Substitutions in a minibinder against a bacterial PadR family regulator

The site on this bacterial PadR family transcriptional regulator posed a problem of mixed chemistry. Aromatic rings and small nonpolar side chains lay among arginines and acidic residues, so a binder had to cover greasy surface without burying charges unpartnered.

Target sequence: MRGRGSAGHGHKGERRRPPGGRVRSIVQPRVLFLLVQKAAYGYELMEELNKAEGAAIDPALLYRTLHRFQADGLVSSTWDTDAPGAARRVYEITAEGLEYLHAWVVELVRTRERLDRFLHEYEVYFREERR

Starting minibinder, 81 residues: QRIVTLAELIVIDDAAIGFYSLLERKGITLEQVNENNIEEVHRQFMEGFLANADANGIKGEEKKEHAALASKIFYSLVYNQ

A model of the two together, with the target as the first chain:
Amino acid sequence: MRGRGSAGHGHKGERRRPPGGRVRSIVQPRVLFLLVQKAAYGYELMEELNKAEGAAIDPALLYRTLHRFQADGLVSSTWDTDAPGAARRVYEITAEGLEYLHAWVVELVRTRERLDRFLHEYEVYFREERR
Amino acid sequence: QRIVTLAELIVIDDAAIGFYSLLERKGITLEQVNENNIEEVHRQFMEGFLANADANGIKGEEKKEHAALASKIFYSLVYNQ
């Protein structure tokens, strides 16, 4: 399938920046974490994600995540006909989703530890260079 | 950057759910939406979205604003960045 997607060239190349703190992977475990706390409508999840990021996230990221999680059995959804206006889909985490979230957090902790080690080594090296 | 209102989030939710419902009814996956069918899929999506807006009494300028947002969400879902 070939849409209007970009080829991933360096159109960031105006100032050739490293990828920095793009943390796309954190949105997915945060969705599961929000659903651990309570079942929620998609728009509520969007609202909470926007608050956590301090900026509007791309809705496509959330709704494709929910679709994939549902297909994989990590969340389930039902229609809530008591919602104001039109019926709304409400999502909730499954037991499999909770297990997946726990495993994901383990990997995030390991990643943090590796980053901390590198940043410490960097700091030590350049502190010693100034001797 | 821009603050997204609750009303906009609800429209976004309606659009996203309508999009996946349409794909399910057509029996196609997201990956099967391509240059050969995107105009037809978009037309069917907008038709369903506007019919739902009519059923809920959304009219006039509000309906046009919702339609513009829904169309934007459609392309975001197809062309995710």

All structures and binding effects here were computed and would need experiments to confirm them. Each mutant was made from, and compared with, the best design so far, called the template. Substitutions always refer to the binder.

Mutant 1. E35F replaced a loop glutamate that had no stable contact with the target. It made predicted binding no different, and the template was kept. Phe35 found no partner either, which probably explained the result. Binder Tyr20 lost its packing against target Tyr63 and Arg64 at no apparent cost.

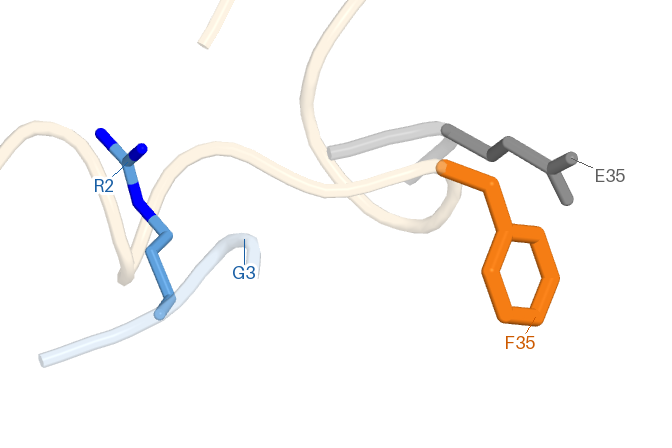
E35F is shown with target Arg2 and Gly3, with the old side chain in gray, the new one in orange and target residues in blue. Each close-up shows one of several predicted models, with close polar atoms joined by dashes; the text goes by what most predictions agree on, which may be fewer bonds.

Mutant 2. I12K and Y79E changed a helix 1 isoleucine that rested on target Pro59 and a helix 3 tyrosine with no lasting target contact. Their computed effect was to weaken binding greatly, and both were dropped. The mutant could not be placed reliably on the target. Lysine may have suited the nonpolar proline ring poorly, although losing Tyr79 could also have disturbed the binder's fold.

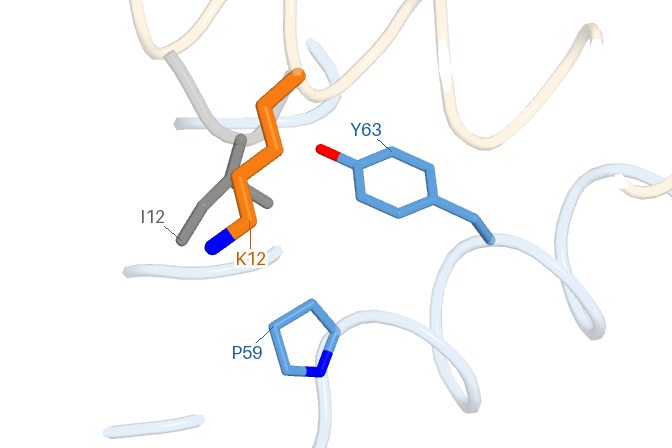
I12K is shown with target Pro59 and Tyr63.

Mutant 3. I10D and I17E replaced helix 1 isoleucines that lay against target Tyr43 and Trp79, respectively. The predicted interface was far worse than the template's, and neither was kept. No dependable bound structure emerged. Carboxylates are costly to strip of water and probably made poor partners for aromatic rings, but the loss could not be assigned to either substitution.

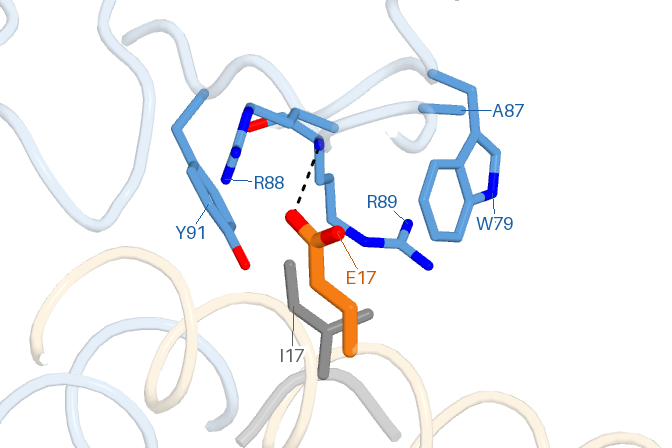
I17E is shown with target Trp79, Ala87, Arg88, Arg89 and Tyr91.

Mutant 4. R2F and S76K changed a loop arginine that grazed target Ala56 and a helix 3 serine just within reach of target Asp58 and Ala60. The pair made modelled binding about the same, so the template stood. Phe2 still only grazed the alanine, while Lys76 formed a salt bridge with target Asp58. That ion pair may have gained little over contact with water.

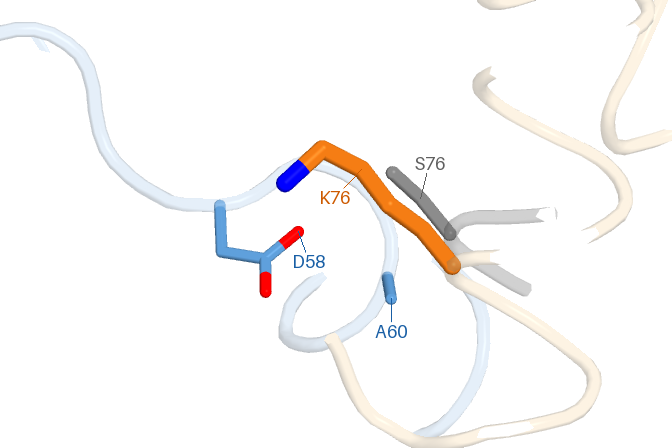
S76K is shown with target Asp58 and Ala60.

Mutant 5. S21A removed the hydroxyl from a helix 1 serine that had no persistent target contact. Its effect was to leave predicted binding as it was, and it was not adopted. Ala21 was equally uninvolved, and alanine's greater preference for helices brought no evident benefit.

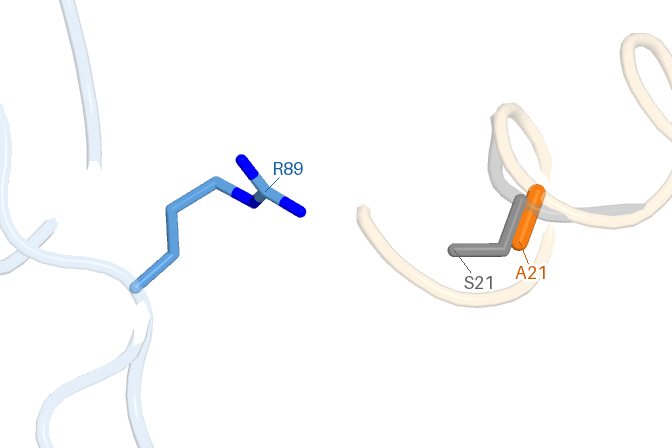
S21A is shown with target Arg89.

Mutant 6. L9V and N34F replaced a helix 1 leucine packed against target Met46 and Glu47 and a loop asparagine with no regular target partner. The computed interface was much poorer than the template's, and both were discarded. The binding geometry became uncertain. Valine is shorter than leucine and less suited to a helix, so it may have failed to reach the methionine, though an effect of Phe34 could not be excluded.

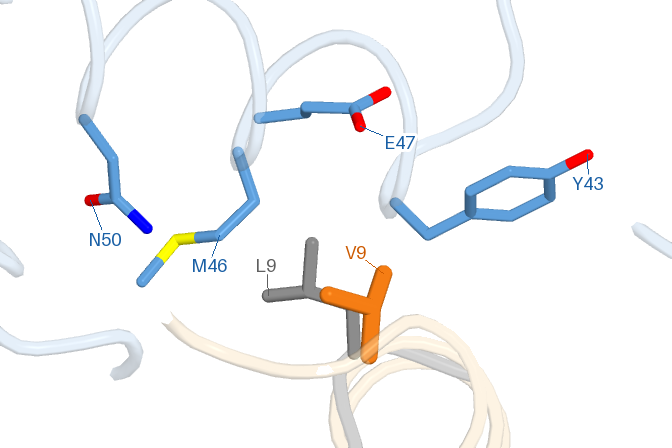
L9V is shown with target Tyr43, Met46, Glu47 and Asn50, with the mutant laid onto the template's pose.

Mutant 7. R2G removed the loop side chain at a position that only brushed target Ala56. It made expected binding no different, and the template stayed. Gly2 kept the same faint contact, suggesting that the arginine side chain had contributed little.

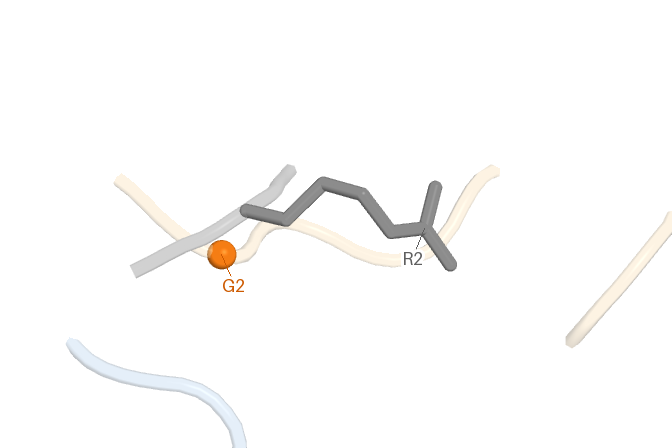
R2G is shown with no target residue close enough to be drawn.

Mutant 8. I10Y and L30V changed the helix 1 isoleucine on target Tyr43 and a loop leucine in marginal contact with target Arg64. Their predicted effect was to strengthen binding, and this mutant became the template. Tyr10 packed against both Tyr43 and Arg88 of the target, while Val30 had no stable target contact. A ring can lie favorably against arginine, but neither substitution was tested alone, so the credit could not be divided.

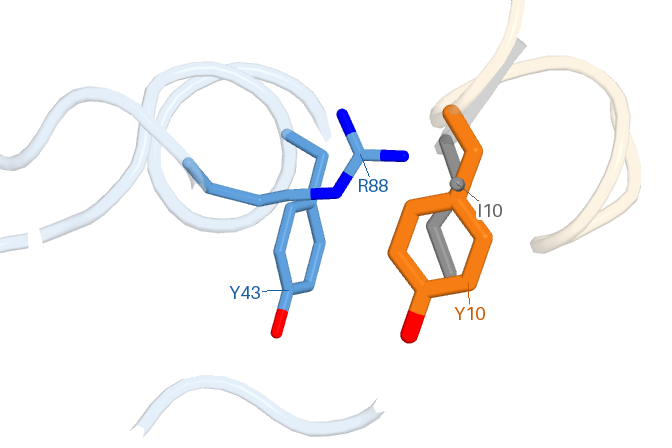
I10Y is shown with target Tyr43 and Arg88.

Mutant 9. I17R and E31D replaced the helix 1 isoleucine that now touched target Trp79 and Arg89 and a loop glutamate without a consistent target contact. The modelled interface fell far below the template's, and neither was retained. The mutant had no trustworthy placement. Arg17 plausibly traded nonpolar packing for repulsion from the target arginine, although Asp31 might have contributed.

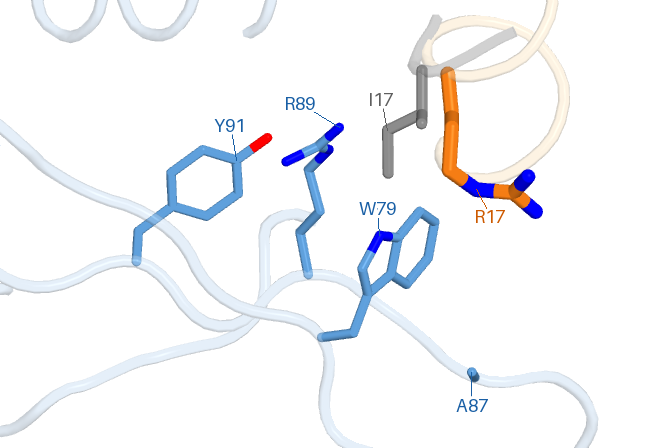
I17R is shown with target Trp79, Ala87, Arg89 and Tyr91.

Mutant 10. L6R replaced a helix 1 leucine that leaned on target Tyr43. It made predicted binding stronger and entered the template. Arg6 kept the tyrosine contact and also packed against target Glu47, forming a salt bridge with it. Arginine probably suited this spot because its long carbon stem could stand in for leucine while its charged tip reached the acid.

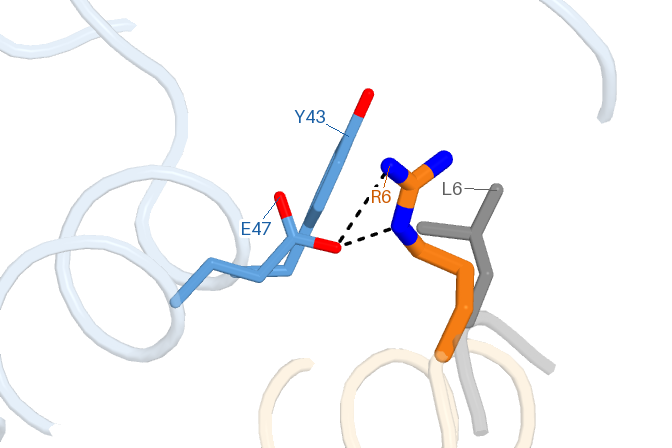
L6R is shown with target Tyr43 and Glu47.

Mutant 11. V4Y changed a valine in the N-terminal loop that lightly touched target Asn50 and Ala56. Its computed effect was to strengthen binding, and it was carried forward. Tyr4 lay against target Pro59. Binder Gln1 also gained packing with target Ala56 and Asp58, as did binder Ile3 with target Asn50. Aromatic rings pair well with proline, and this contact may have settled the whole loop onto the target.

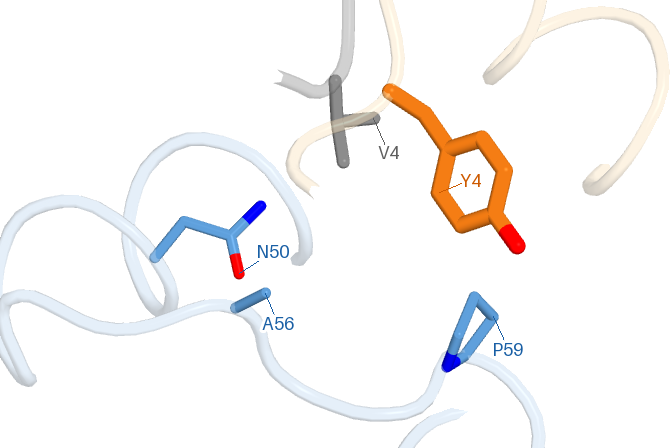
V4Y is shown with target Asn50, Ala56 and Pro59.

Mutant 12. L9F and A16F both lay in helix 1, where the leucine contacted target Tyr43, Met46 and Glu47 and the alanine contacted target Tyr63. The predicted interface was far worse than the template's, and both were rejected. Phe9 kept the leucine's partners except Glu47, and Phe16 still met the same tyrosine. These small changes did not explain so large a loss, though one or both rings may have been too bulky.

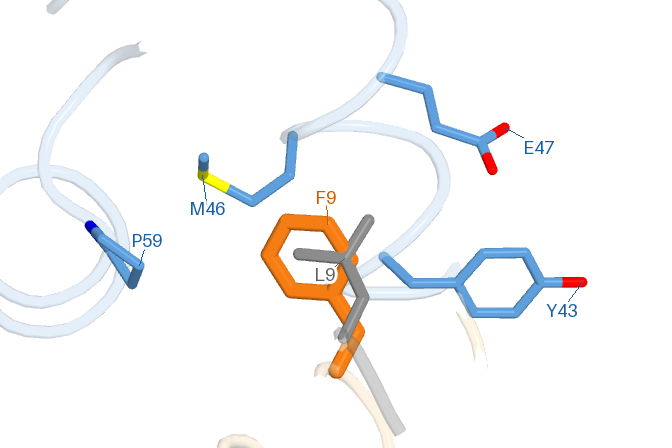
L9F is shown with target Tyr43, Met46, Glu47 and Pro59.

Mutant 13. R2E and N80D changed the loop arginine skimming target Ala56 and a C-terminal loop asparagine that had a hydrogen bond to target Asp58 and a backbone hydrogen bond with target Arg64. Together they made computed binding no different and were not kept. Glu2 remained peripheral, and Asp80 retained the backbone bond but put its negative charge near target Asp58. Binder Ile3, Leu9 and Gln81 lost packing with target Asn50, Tyr43 and Arg64, respectively. The contacts did not explain why this was tolerated.

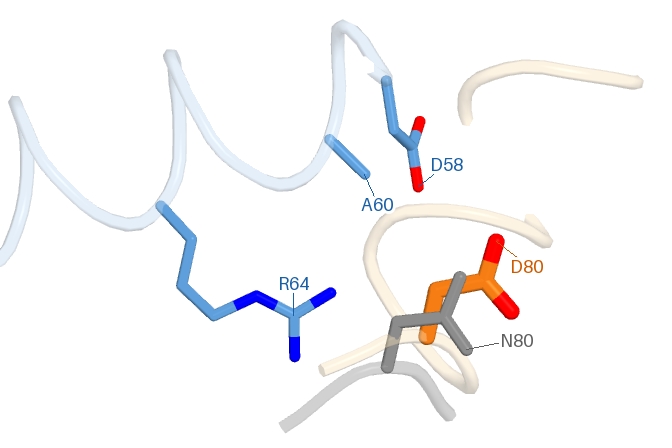
N80D is shown with target Asp58, Ala60 and Arg64.

Mutant 14. Q1Y and I73V replaced the terminal glutamine lying against target Ala56 and Asp58 and a helix 3 isoleucine on target Pro59. Their net effect was to leave expected binding as it was, and the template stood. Tyr1 added contact with target Ile57, while Val73 no longer held the proline. A gain and a loss may have cancelled, or neither may have mattered much.

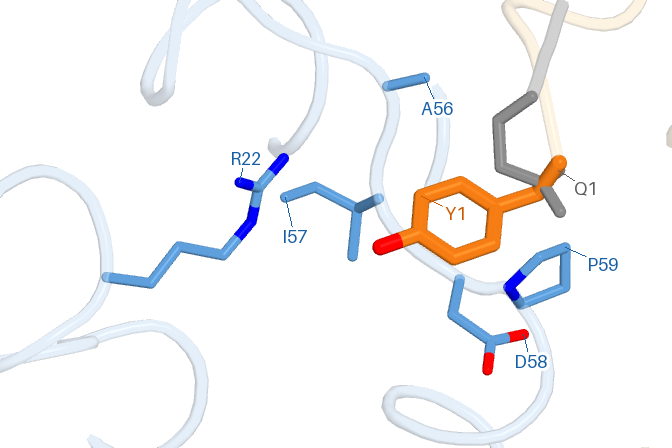
Q1Y is shown with target Arg22, Ala56, Ile57, Asp58 and Pro59.

Mutant 15. D13F and V30E changed a helix 1 aspartate and a loop valine. The aspartate packed against and hydrogen-bonded to target Tyr63 and formed a salt bridge with target Arg88, while the valine had no lasting target contact. The modelled interface was much worse than the template's, and both were dropped. Phe13 packed against target Gly42, Leu62 and Tyr63, and Glu30 formed salt bridges with target Arg64 and Arg68. Among other shifts, target Arg88 gained a hydrogen bond with binder Tyr10 but lost its salt bridge to binder Asp14 as well. Depriving that arginine of both acids probably outweighed the additions, though D13F was not tested alone.

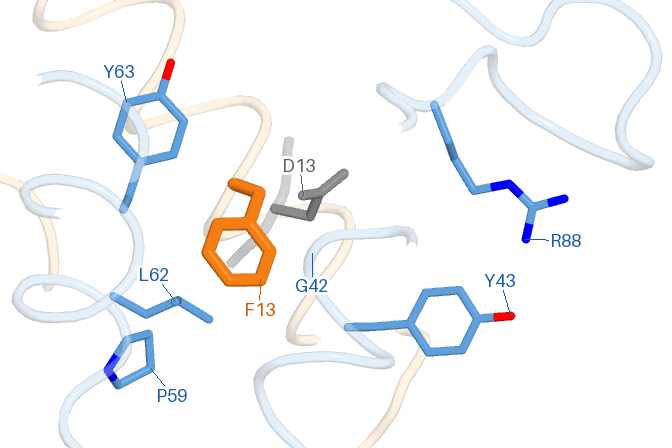
D13F is shown with target Gly42, Tyr43, Pro59, Leu62, Tyr63 and Arg88.

Mutant 16. I3F replaced a loop isoleucine touching target Asn50 and Ala56, and Y10I restored the starting residue where tyrosine had contacted target Tyr43 and Arg88. The pair made predicted binding stronger and joined the template. Phe3 extended its coverage to target Ala55, while Ile10 touched only target Tyr43. Binder Leu9 and Gln81 lost packing with target Glu47 and Arg64, respectively. The broader ring on the target loop was a plausible source of the gain, but its effect was not isolated.

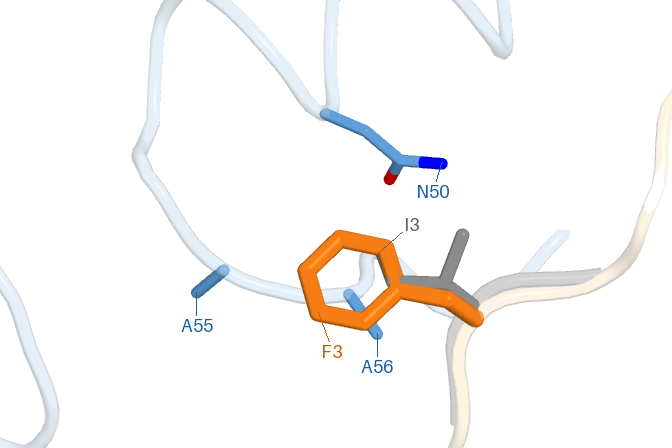
I3F is shown with target Asn50, Ala55 and Ala56.

Mutant 17. N56L changed a helix 2 asparagine that made only glancing contact with target Ala86. Its computed effect was to leave binding about where it was, and it was not adopted. Leu56 engaged the alanine no more closely, so the added nonpolar surface probably had little to cover.

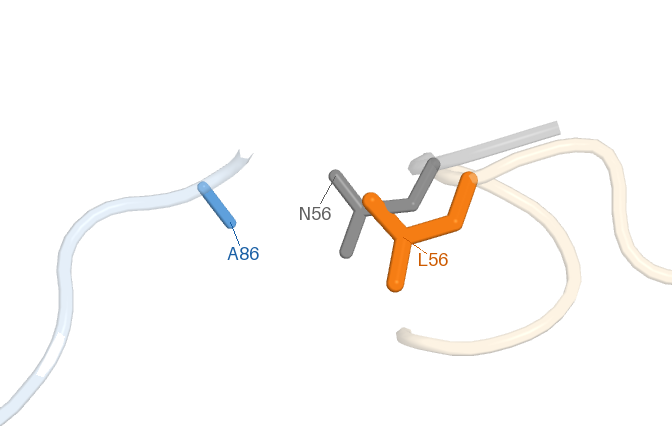
N56L is shown with target Ala86.

Mutant 18. I10Q replaced the helix 1 isoleucine resting on target Tyr43. The predicted interface was roughly equal to the template's, and isoleucine stayed. Gln10 kept that contact and added packing and a backbone hydrogen bond with target Arg88. The cost of partly burying a polar amide may have offset these additions.

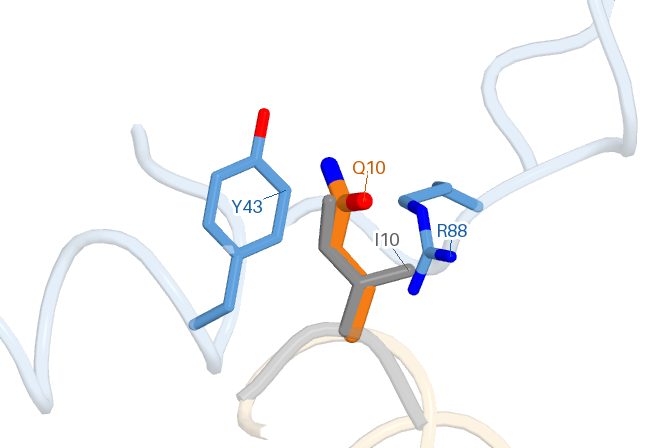
I10Q is shown with target Tyr43 and Arg88.

The best design overall was mutant 16, which differed from the start by I3F, V4Y, L6R and L30V. Its predicted binding was far better than that of the starting design, and its interface was modelled with confidence.

Final sequence: QRFYTRAELIVIDDAAIGFYSLLERKGITVEQVNENNIEEVHRQFMEGFLANADANGIKGEEKKEHAALASKIFYSLVYNQ

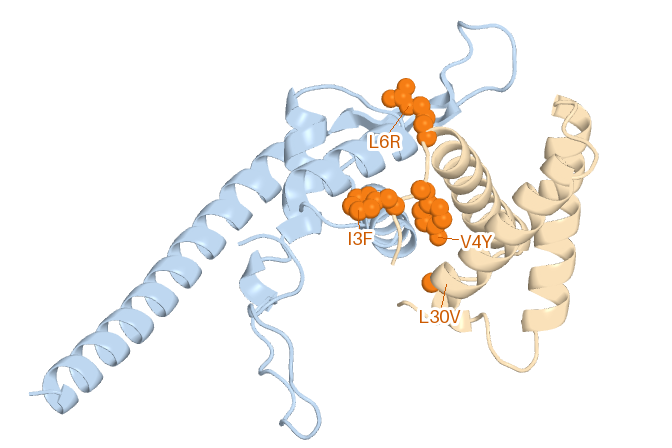
The whole final complex is shown with the target in pale blue, the binder in pale orange and the side chains that differ from the start as orange spheres.

The predictions favored an interface carried by binder helix 1, with medium-sized nonpolar side chains at its center: Leu9 on target Tyr43 and Met46, Ile12 on target Pro59, and Ile17 on target Trp79 and Arg89. The binder's small Ala16 and aromatic Tyr20 covered target Tyr63. Matched charges accompanied this packing, with binder Arg6 paired to target Glu47 and binder Asp13 and Asp14 to target Arg88. Binder position 10 was more permissive, accepting isoleucine, tyrosine or glutamine.

Outside that helix, the predictions favored aromatic rings in the binder's N-terminal loop, with Phe3 across target Asn50, Ala55 and Ala56, and Tyr4 on target Pro59. Binder Ile73, Leu77 and Asn80 supplied further contacts, while single substitutions at binder positions 2, 21, 35 and 56 offered nothing. The changes to avoid, each inferred from a double mutant, were charge at binder positions 12 or 17, aspartate at 10, a shorter or bulkier residue at 9, a large ring at 16, and loss of the acid at 13.